# Reshaping a nanobody against a DUF3592 domain-containing protein

The surface this nanobody covers on its target, a DUF3592 domain-containing protein from Acidobacteriota, is built from a short helical stretch and neighbouring strands and loops. It mixes aliphatic side chains with threonines, asparagines and glycines.

Target sequence: MNILNYFRRKKVDDQATQRARLLAGGRITEGRIIDITTDANGALTNIFYTYQAGGVDYESSQMLDTEQQQRLTNFVLGTTVTVRFDPRQPGNSIVV

Starting nanobody: EVQLVESGGGLVQAGGSLRLSCVASGITIENRLMAWYRQPPGNERDWVATIYGDLTSYADSVKGRFTVSRDNAKNTLYLQMNSLEPEDTATYYCWDLKHNIWGQGTLVTVSS

Predicted complex (target, then binder):
Amino acid sequence: MNILNYFRRKKVDDQATQRARLLAGGRITEGRIIDITTDANGALTNIFYTYQAGGVDYESSQMLDTEQQQRLTNFVLGTTVTVRFDPRQPGNSIVV
Amino acid sequence: EVQLVESGGGLVQAGGSLRLSCVASGITIENRLMAWYRQPPGNERDWVATIYGDLTSYADSVKGRFTVSRDNAKNTLYLQMNSLEPEDTATYYCWDLKHNIWGQGTLVTVSS
Repeated sequence: MNILNYFRRKKVDDQATQRARLLAGGRITEGRIIDITTDANGALTNIFYTYQAGGVDYESSQMLDTEQQQRLTNFVLGTTVTVRFDPRQPGNSIVV
Repeated sequence: EVQLVESGGGLVQAGGSLRLSCVASGITIENRLMAWYRQPPGNERDWVATIYGDLTSYADSVKGRFTVSRDNAKNTLYLQMNSLEPEDTATYYCWDLKHNIWGQGTLVTVSS
């Protein structure tokens, strides 16, 4: 394994670990979908959301995963979503 | 040219019902994610309901009172609004996700 492949694999594993950590133990707040993108068939692919943590406004984005795609009508513009964030780095968040 | 045209709004007393229509042209609404939004006077546009195939979702404020549906033969999206309250007063818009297109809106006024 060369060093570039090692860092790529470690980064991917760290991202999956961070999502699992935030789902299990991140602080919870309410967020709102402020923008979306679609594929050529009109299906939602990415969501952009805002939330507040500690009186500060944050904006972030994510691609919908396979489970979220089963609930995609919950993620259109203006919908309220559950956001989990890292209280030590509140810009680090996910949508549940 | 893709167009969405809402109709069916009007003045209704609290407790009443209305059915809104959104006629689409230039697209086929079958198998599309479409939604209803509303803009109360002096406020921002709020999400109301979404439909995609058999999947529907509703804002908490309208659950159990409003029903979104479609008639593919008429290329028309509907919003059945029951048990209307003064807080439902707004201009109602339909929206097509794929083209990010809005209709011109239809006004619903609910008097107490």

One part of the target surface runs from Gln70 to Thr79, and the other comprises Ile36, Thr38, Asn41, Gly42 and Leu44. Numbering is sequential along each chain and follows no antibody scheme.

Every structure and binding outcome described here is computed, not measured. Each variant carries one substitution in the binder and is compared with the parent, the best design up to that point.

## Leu97 to Phe

Replacing Leu97 in CDR3 with Phe gives a predicted loss. Neither the starting design nor the variant can be placed reliably on the target, so contacts cannot explain why the larger, aromatic side chain fares worse. Leu97 stays.

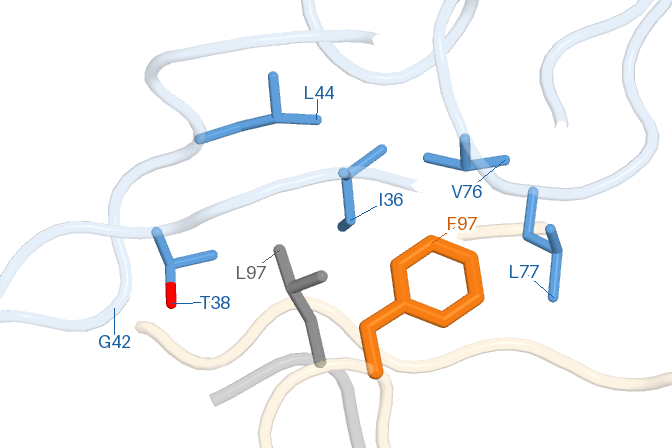
Leu97 to Phe beside target Ile36, Thr38, Gly42, Leu44, Val76 and Leu77, with the old side chain gray, the new one orange and target residues blue. These views use one predicted model apiece and draw its polar contacts as dashes; the description keeps to bonds found in a majority of the models.

## Leu55 to Asp

Changing Leu55 in CDR2 to Asp brings a predicted gain. Where the parent has no well-defined position on the target, the variant settles with Asp55 against Thr73 of the target helix. A short, polar side chain plausibly suits the threonine hydroxyl better than a greasy one does. This variant becomes the parent.

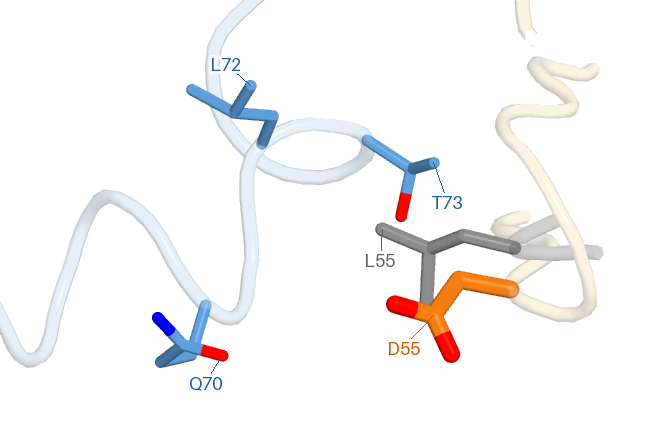
Leu55 to Asp, shown with target Gln70, Leu72 and Thr73.

## Lys98 to Gln

With Gln in place of Lys98 in CDR3, the result is a predicted loss. Both side chains rest against Gly42 in a target loop, so the contacts leave the difference unexplained. Removing the positive charge may matter, and the parent keeps its lysine.

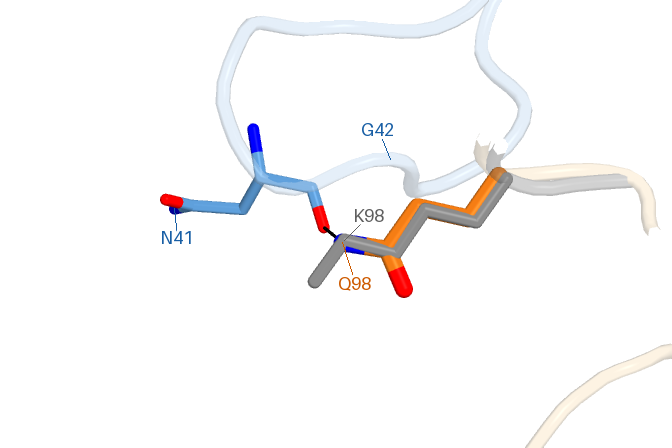
Lys98 to Gln near target Asn41 and Gly42.

## Leu33 to Phe

Substituting Phe for Leu33 in CDR1 produces a large predicted loss. In the parent, Leu33 makes hydrophobic contact with target Leu72 and Val76, whereas the variant has no dependable binding arrangement. Phe is hydrophobic too, which suggests that the trouble lies in the size or flat shape of its ring.

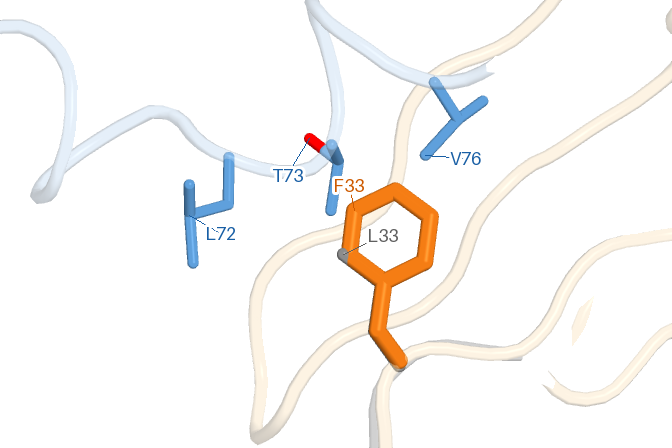
Leu33 to Phe, with the variant laid onto the parent's pose beside target Leu72, Thr73 and Val76.

## Leu97 to Thr

Thr at CDR3 position 97, in place of Leu, leads to a large predicted loss. The current parent shows what the leucine does: it lies against target Ile36, Thr38 and Leu44, a mostly nonpolar patch. With Thr, the nanobody's placement becomes uncertain. The shorter, more polar side chain probably covers that patch poorly.

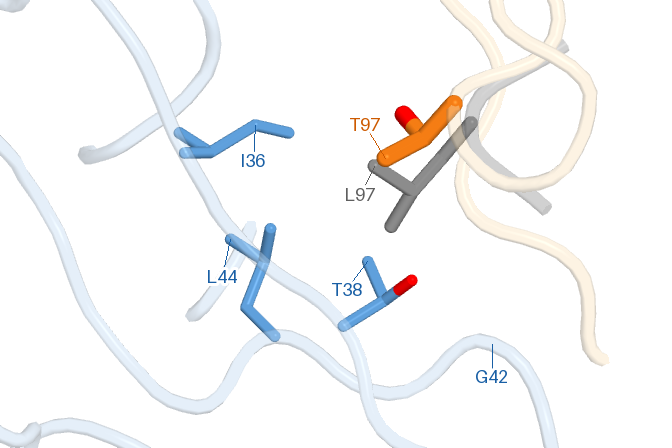
Leu97 to Thr, with target Ile36, Thr38, Gly42 and Leu44.

## Tyr52 to Asn

Exchanging Tyr52 in CDR2 for Asn causes a large predicted loss. The tyrosine leans on target Leu72, and without it no convincing complex emerges. An aromatic ring offers a leucine a broad nonpolar face, which a small amide is unlikely to replace.

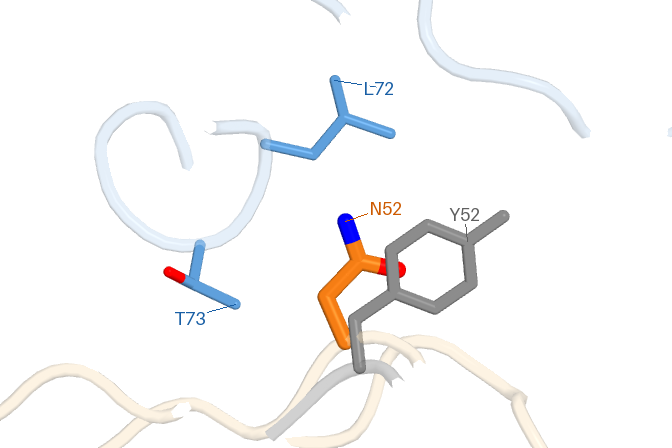
Tyr52 to Asn, superimposed on the parent's pose with target Leu72 and Thr73.

## Leu97 to Lys

When Leu97 in CDR3 becomes Lys, the predicted loss is large. The parent's contacts with target Ile36, Thr38 and Leu44 give way to an unresolved binding mode. Lysine has ample length, but it is unbranched and charged at the tip, likely a poor match for this largely hydrophobic surface.

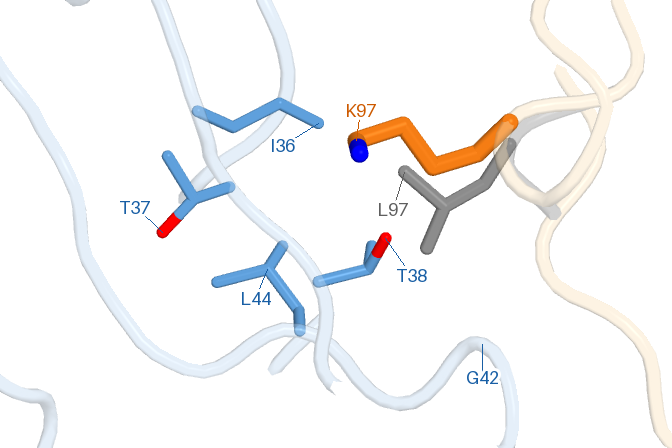
Leu97 to Lys, overlaid on the parent's pose with target Ile36, Thr37, Thr38, Gly42 and Leu44.

## Asp55 to Ser

Turning Asp55 in CDR2 into Ser yields a predicted loss. Asp sits against target Thr73, while the smaller Ser only grazes it. Taken together with the original leucine, this suggests that the position benefits from a polar group with enough reach to meet the threonine. Asp55 is retained.

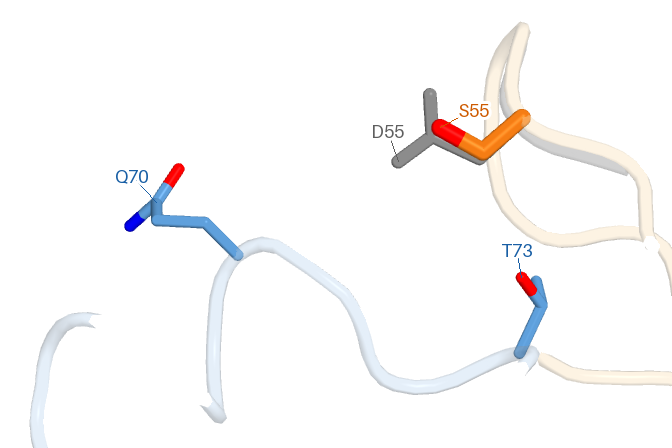
Asp55 to Ser next to target Gln70 and Thr73.

## Leu97 to Val

Shortening Leu97 in CDR3 to Val results in a large predicted loss. Leu spans target Ile36, Thr38 and Leu44, but the Val variant cannot be positioned with any certainty. Since Val is also aliphatic, hydrophobicity alone seems insufficient. Leucine branches one carbon farther from the backbone, and that geometry may be what fits.

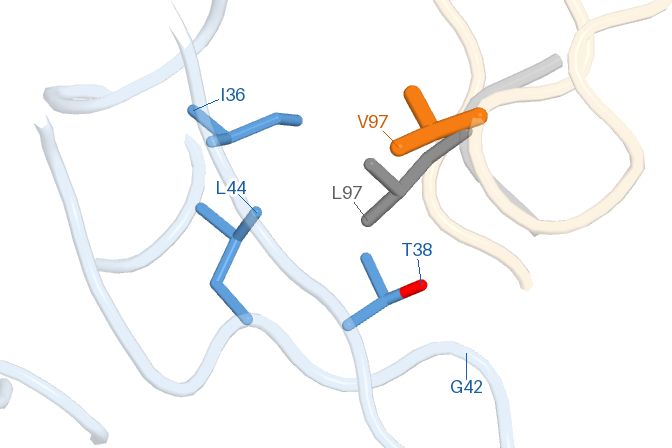
Leu97 to Val alongside target Ile36, Thr38, Gly42 and Leu44.

## Ile51 to Leu

Swapping Ile51 in CDR2 for its isomer Leu probably amounts to a predicted loss. Either residue only brushes target Thr73, but elsewhere the binder's Leu97 loses its contact with target Leu44. The altered branching may shift how the nanobody sits, a reminder to look beyond the substituted residue. Ile51 stays.

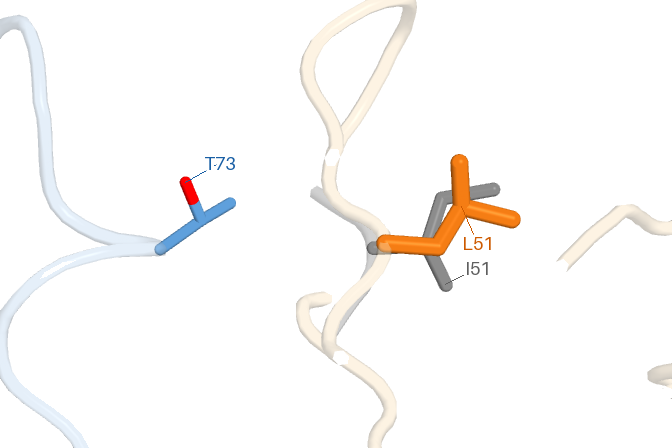
Ile51 to Leu, shown with target Thr73.

## Ser57 to Glu

Putting Glu in place of Ser57 in CDR2 incurs a large predicted loss. The serine lies against target Thr73 and hydrogen-bonds to both Thr73 and Asn74, while the variant lacks a trustworthy placement. Glu can accept hydrogen bonds, but it is longer, charged and normally unable to donate one, any of which could upset this close polar contact.

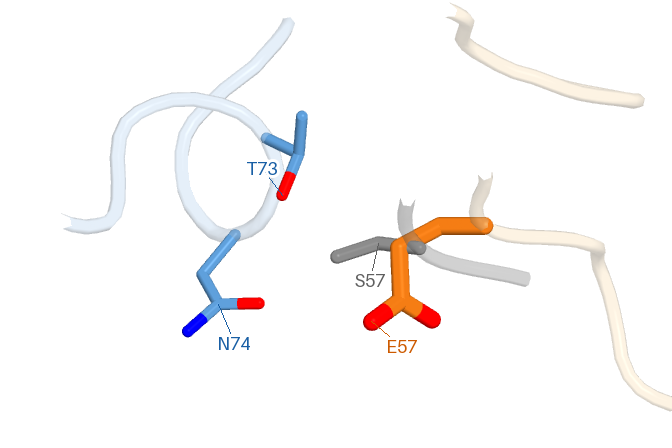
Ser57 to Glu beside target Thr73 and Asn74.

## Leu33 to Trp

Enlarging Leu33 in CDR1 to Trp gives a large predicted loss. The leucine's fit against target Leu72 and Val76 has no clear counterpart, because the variant's binding mode is undetermined. Phe and Trp fare alike here, which points to a space suited to a compact aliphatic group.

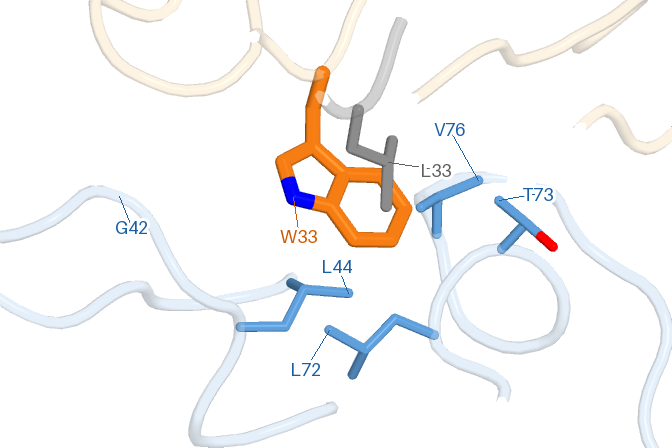
Leu33 to Trp, with target Gly42, Leu44, Leu72, Thr73 and Val76.

## Ser57 to Asn

Asn in place of Ser57 in CDR2 delivers a predicted gain. Like Ser, it rests against target Thr73 and hydrogen-bonds to Asn74, but its hydrogen bond with Thr73 goes to the backbone. A neutral amide can both donate and accept, and its extra reach may give a better geometry with the main chain. The new parent carries Asp55 and Asn57.

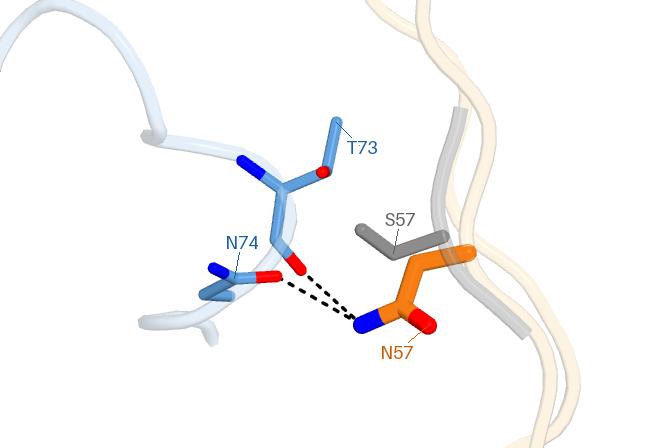
Ser57 to Asn near target Thr73 and Asn74.

## Lys98 to Tyr

Converting Lys98 in CDR3 to Tyr comes out as a predicted loss. In this parent the lysine only skims target Asn41 and Gly42, whereas Tyr makes fuller contact with both. More contact evidently does not guarantee a better design. Gln and Tyr both remove a positive charge, a possible common cause that the contacts do not establish.

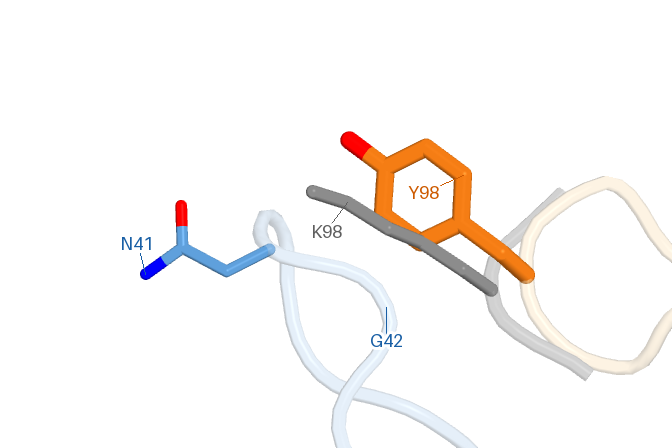
Lys98 to Tyr next to target Asn41 and Gly42.

## Asn57 to Leu

Replacing Asn57 in CDR2 with Leu brings a large predicted loss. Asn hydrogen-bonds to the target's Thr73 backbone and to Asn74, while the variant finds no well-supported position. Leu is similar in size and shape but has no polar atoms in its side chain, so those hydrogen bonds are the likely difference.

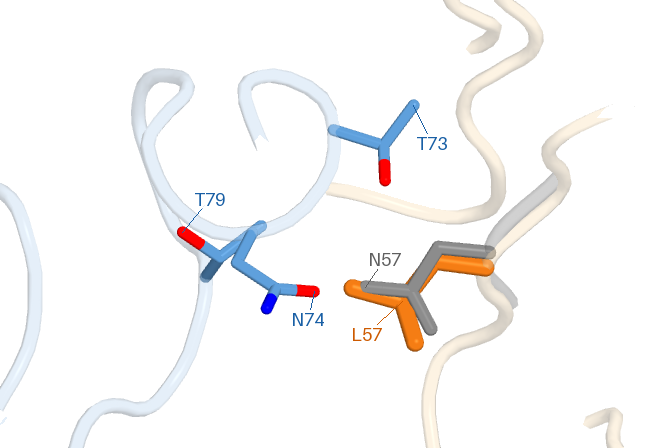
Asn57 to Leu, shown with target Thr73, Asn74 and Thr79.

## Asn57 to Ile

For Asn57 to Ile, at the same CDR2 position, the predicted loss is also large. The Ile side chain cannot reproduce the hydrogen bonds to target Thr73 and Asn74, and the complex is again poorly defined. Across Ser, Glu, Asn, Leu and Ile, the pattern suggests a need for a small, uncharged, polar residue.

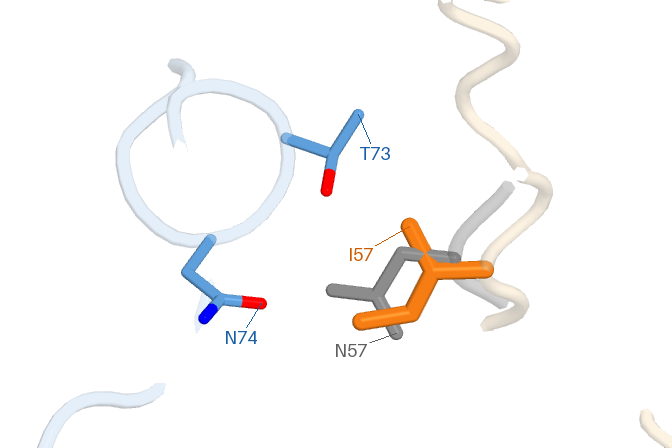
Asn57 to Ile alongside target Thr73 and Asn74.

## Arg32 to His

Changing Arg32 in CDR1 to His produces a predicted gain. Neither residue keeps a consistent contact with the target, so the interface offers no direct explanation. An effect on the loop that carries the binder's Leu33 is conceivable, as is an effect of the reduced positive charge. His32 is carried forward.

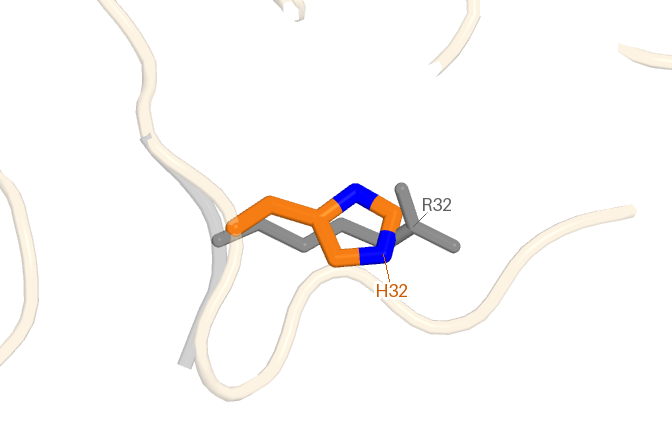
Arg32 to His, with no target residue close enough to be drawn.

## The resulting design

The best design combines Leu55 to Asp, Ser57 to Asn and Arg32 to His. Together they give a large predicted gain over the starting nanobody, with an interface modelled at moderate confidence.

Final nanobody: EVQLVESGGGLVQAGGSLRLSCVASGITIENHLMAWYRQPPGNERDWVATIYGDDTNYADSVKGRFTVSRDNAKNTLYLQMNSLEPEDTATYYCWDLKHNIWGQGTLVTVSS

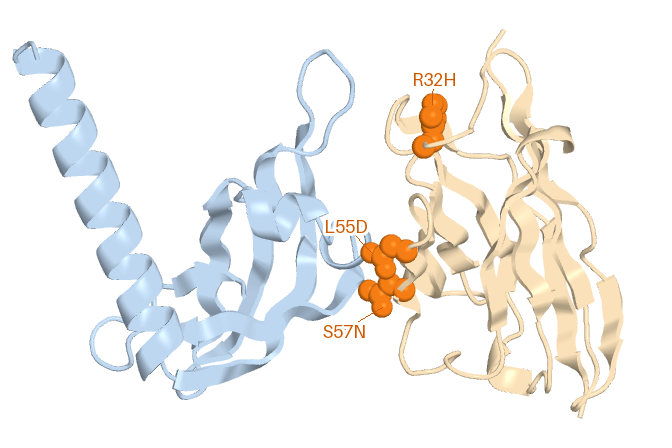
The whole final complex, with the target pale blue, the binder pale orange and the side chains that differ from the start as orange spheres.

## What this target wants from a binder

At target Thr73 and Asn74, the predictions favor short polar side chains from CDR2. In the final model, the binder's Asp55 hydrogen-bonds to Thr73, Asn57 bonds to that residue's backbone and to Asn74, and the binder's Thr50 adds packing against Thr73.

On the nonpolar surface, they favor hydrophobic residues of particular shapes. The binder's Leu33 meets target Leu72 and Val76, its aromatic Tyr52 meets Leu72, and its Leu97 meets Thr38 and Leu44. Other binder aromatics contribute contacts, although no variant tests them. Trp95 in CDR3 covers target Ile36 and Val76, framework Trp47 lies against target Val76, Gly78 and Thr79, and framework Tyr37 rests on target Leu77 and hydrogen-bonds to its backbone.

In the binder, the predictions argue most strongly against bulky rings at position 33, a small amide at 52, Glu or aliphatic residues at 57, and shorter or charged residues at 97. They also prefer Leu to Phe at 97, Asp to Leu or Ser at 55, Lys at 98, His at 32 and probably Ile at 51. Overall, they favor well-fitted leucines and aromatics on the hydrophobic patches, with compact hydrogen-bonding residues facing the polar part of the helix.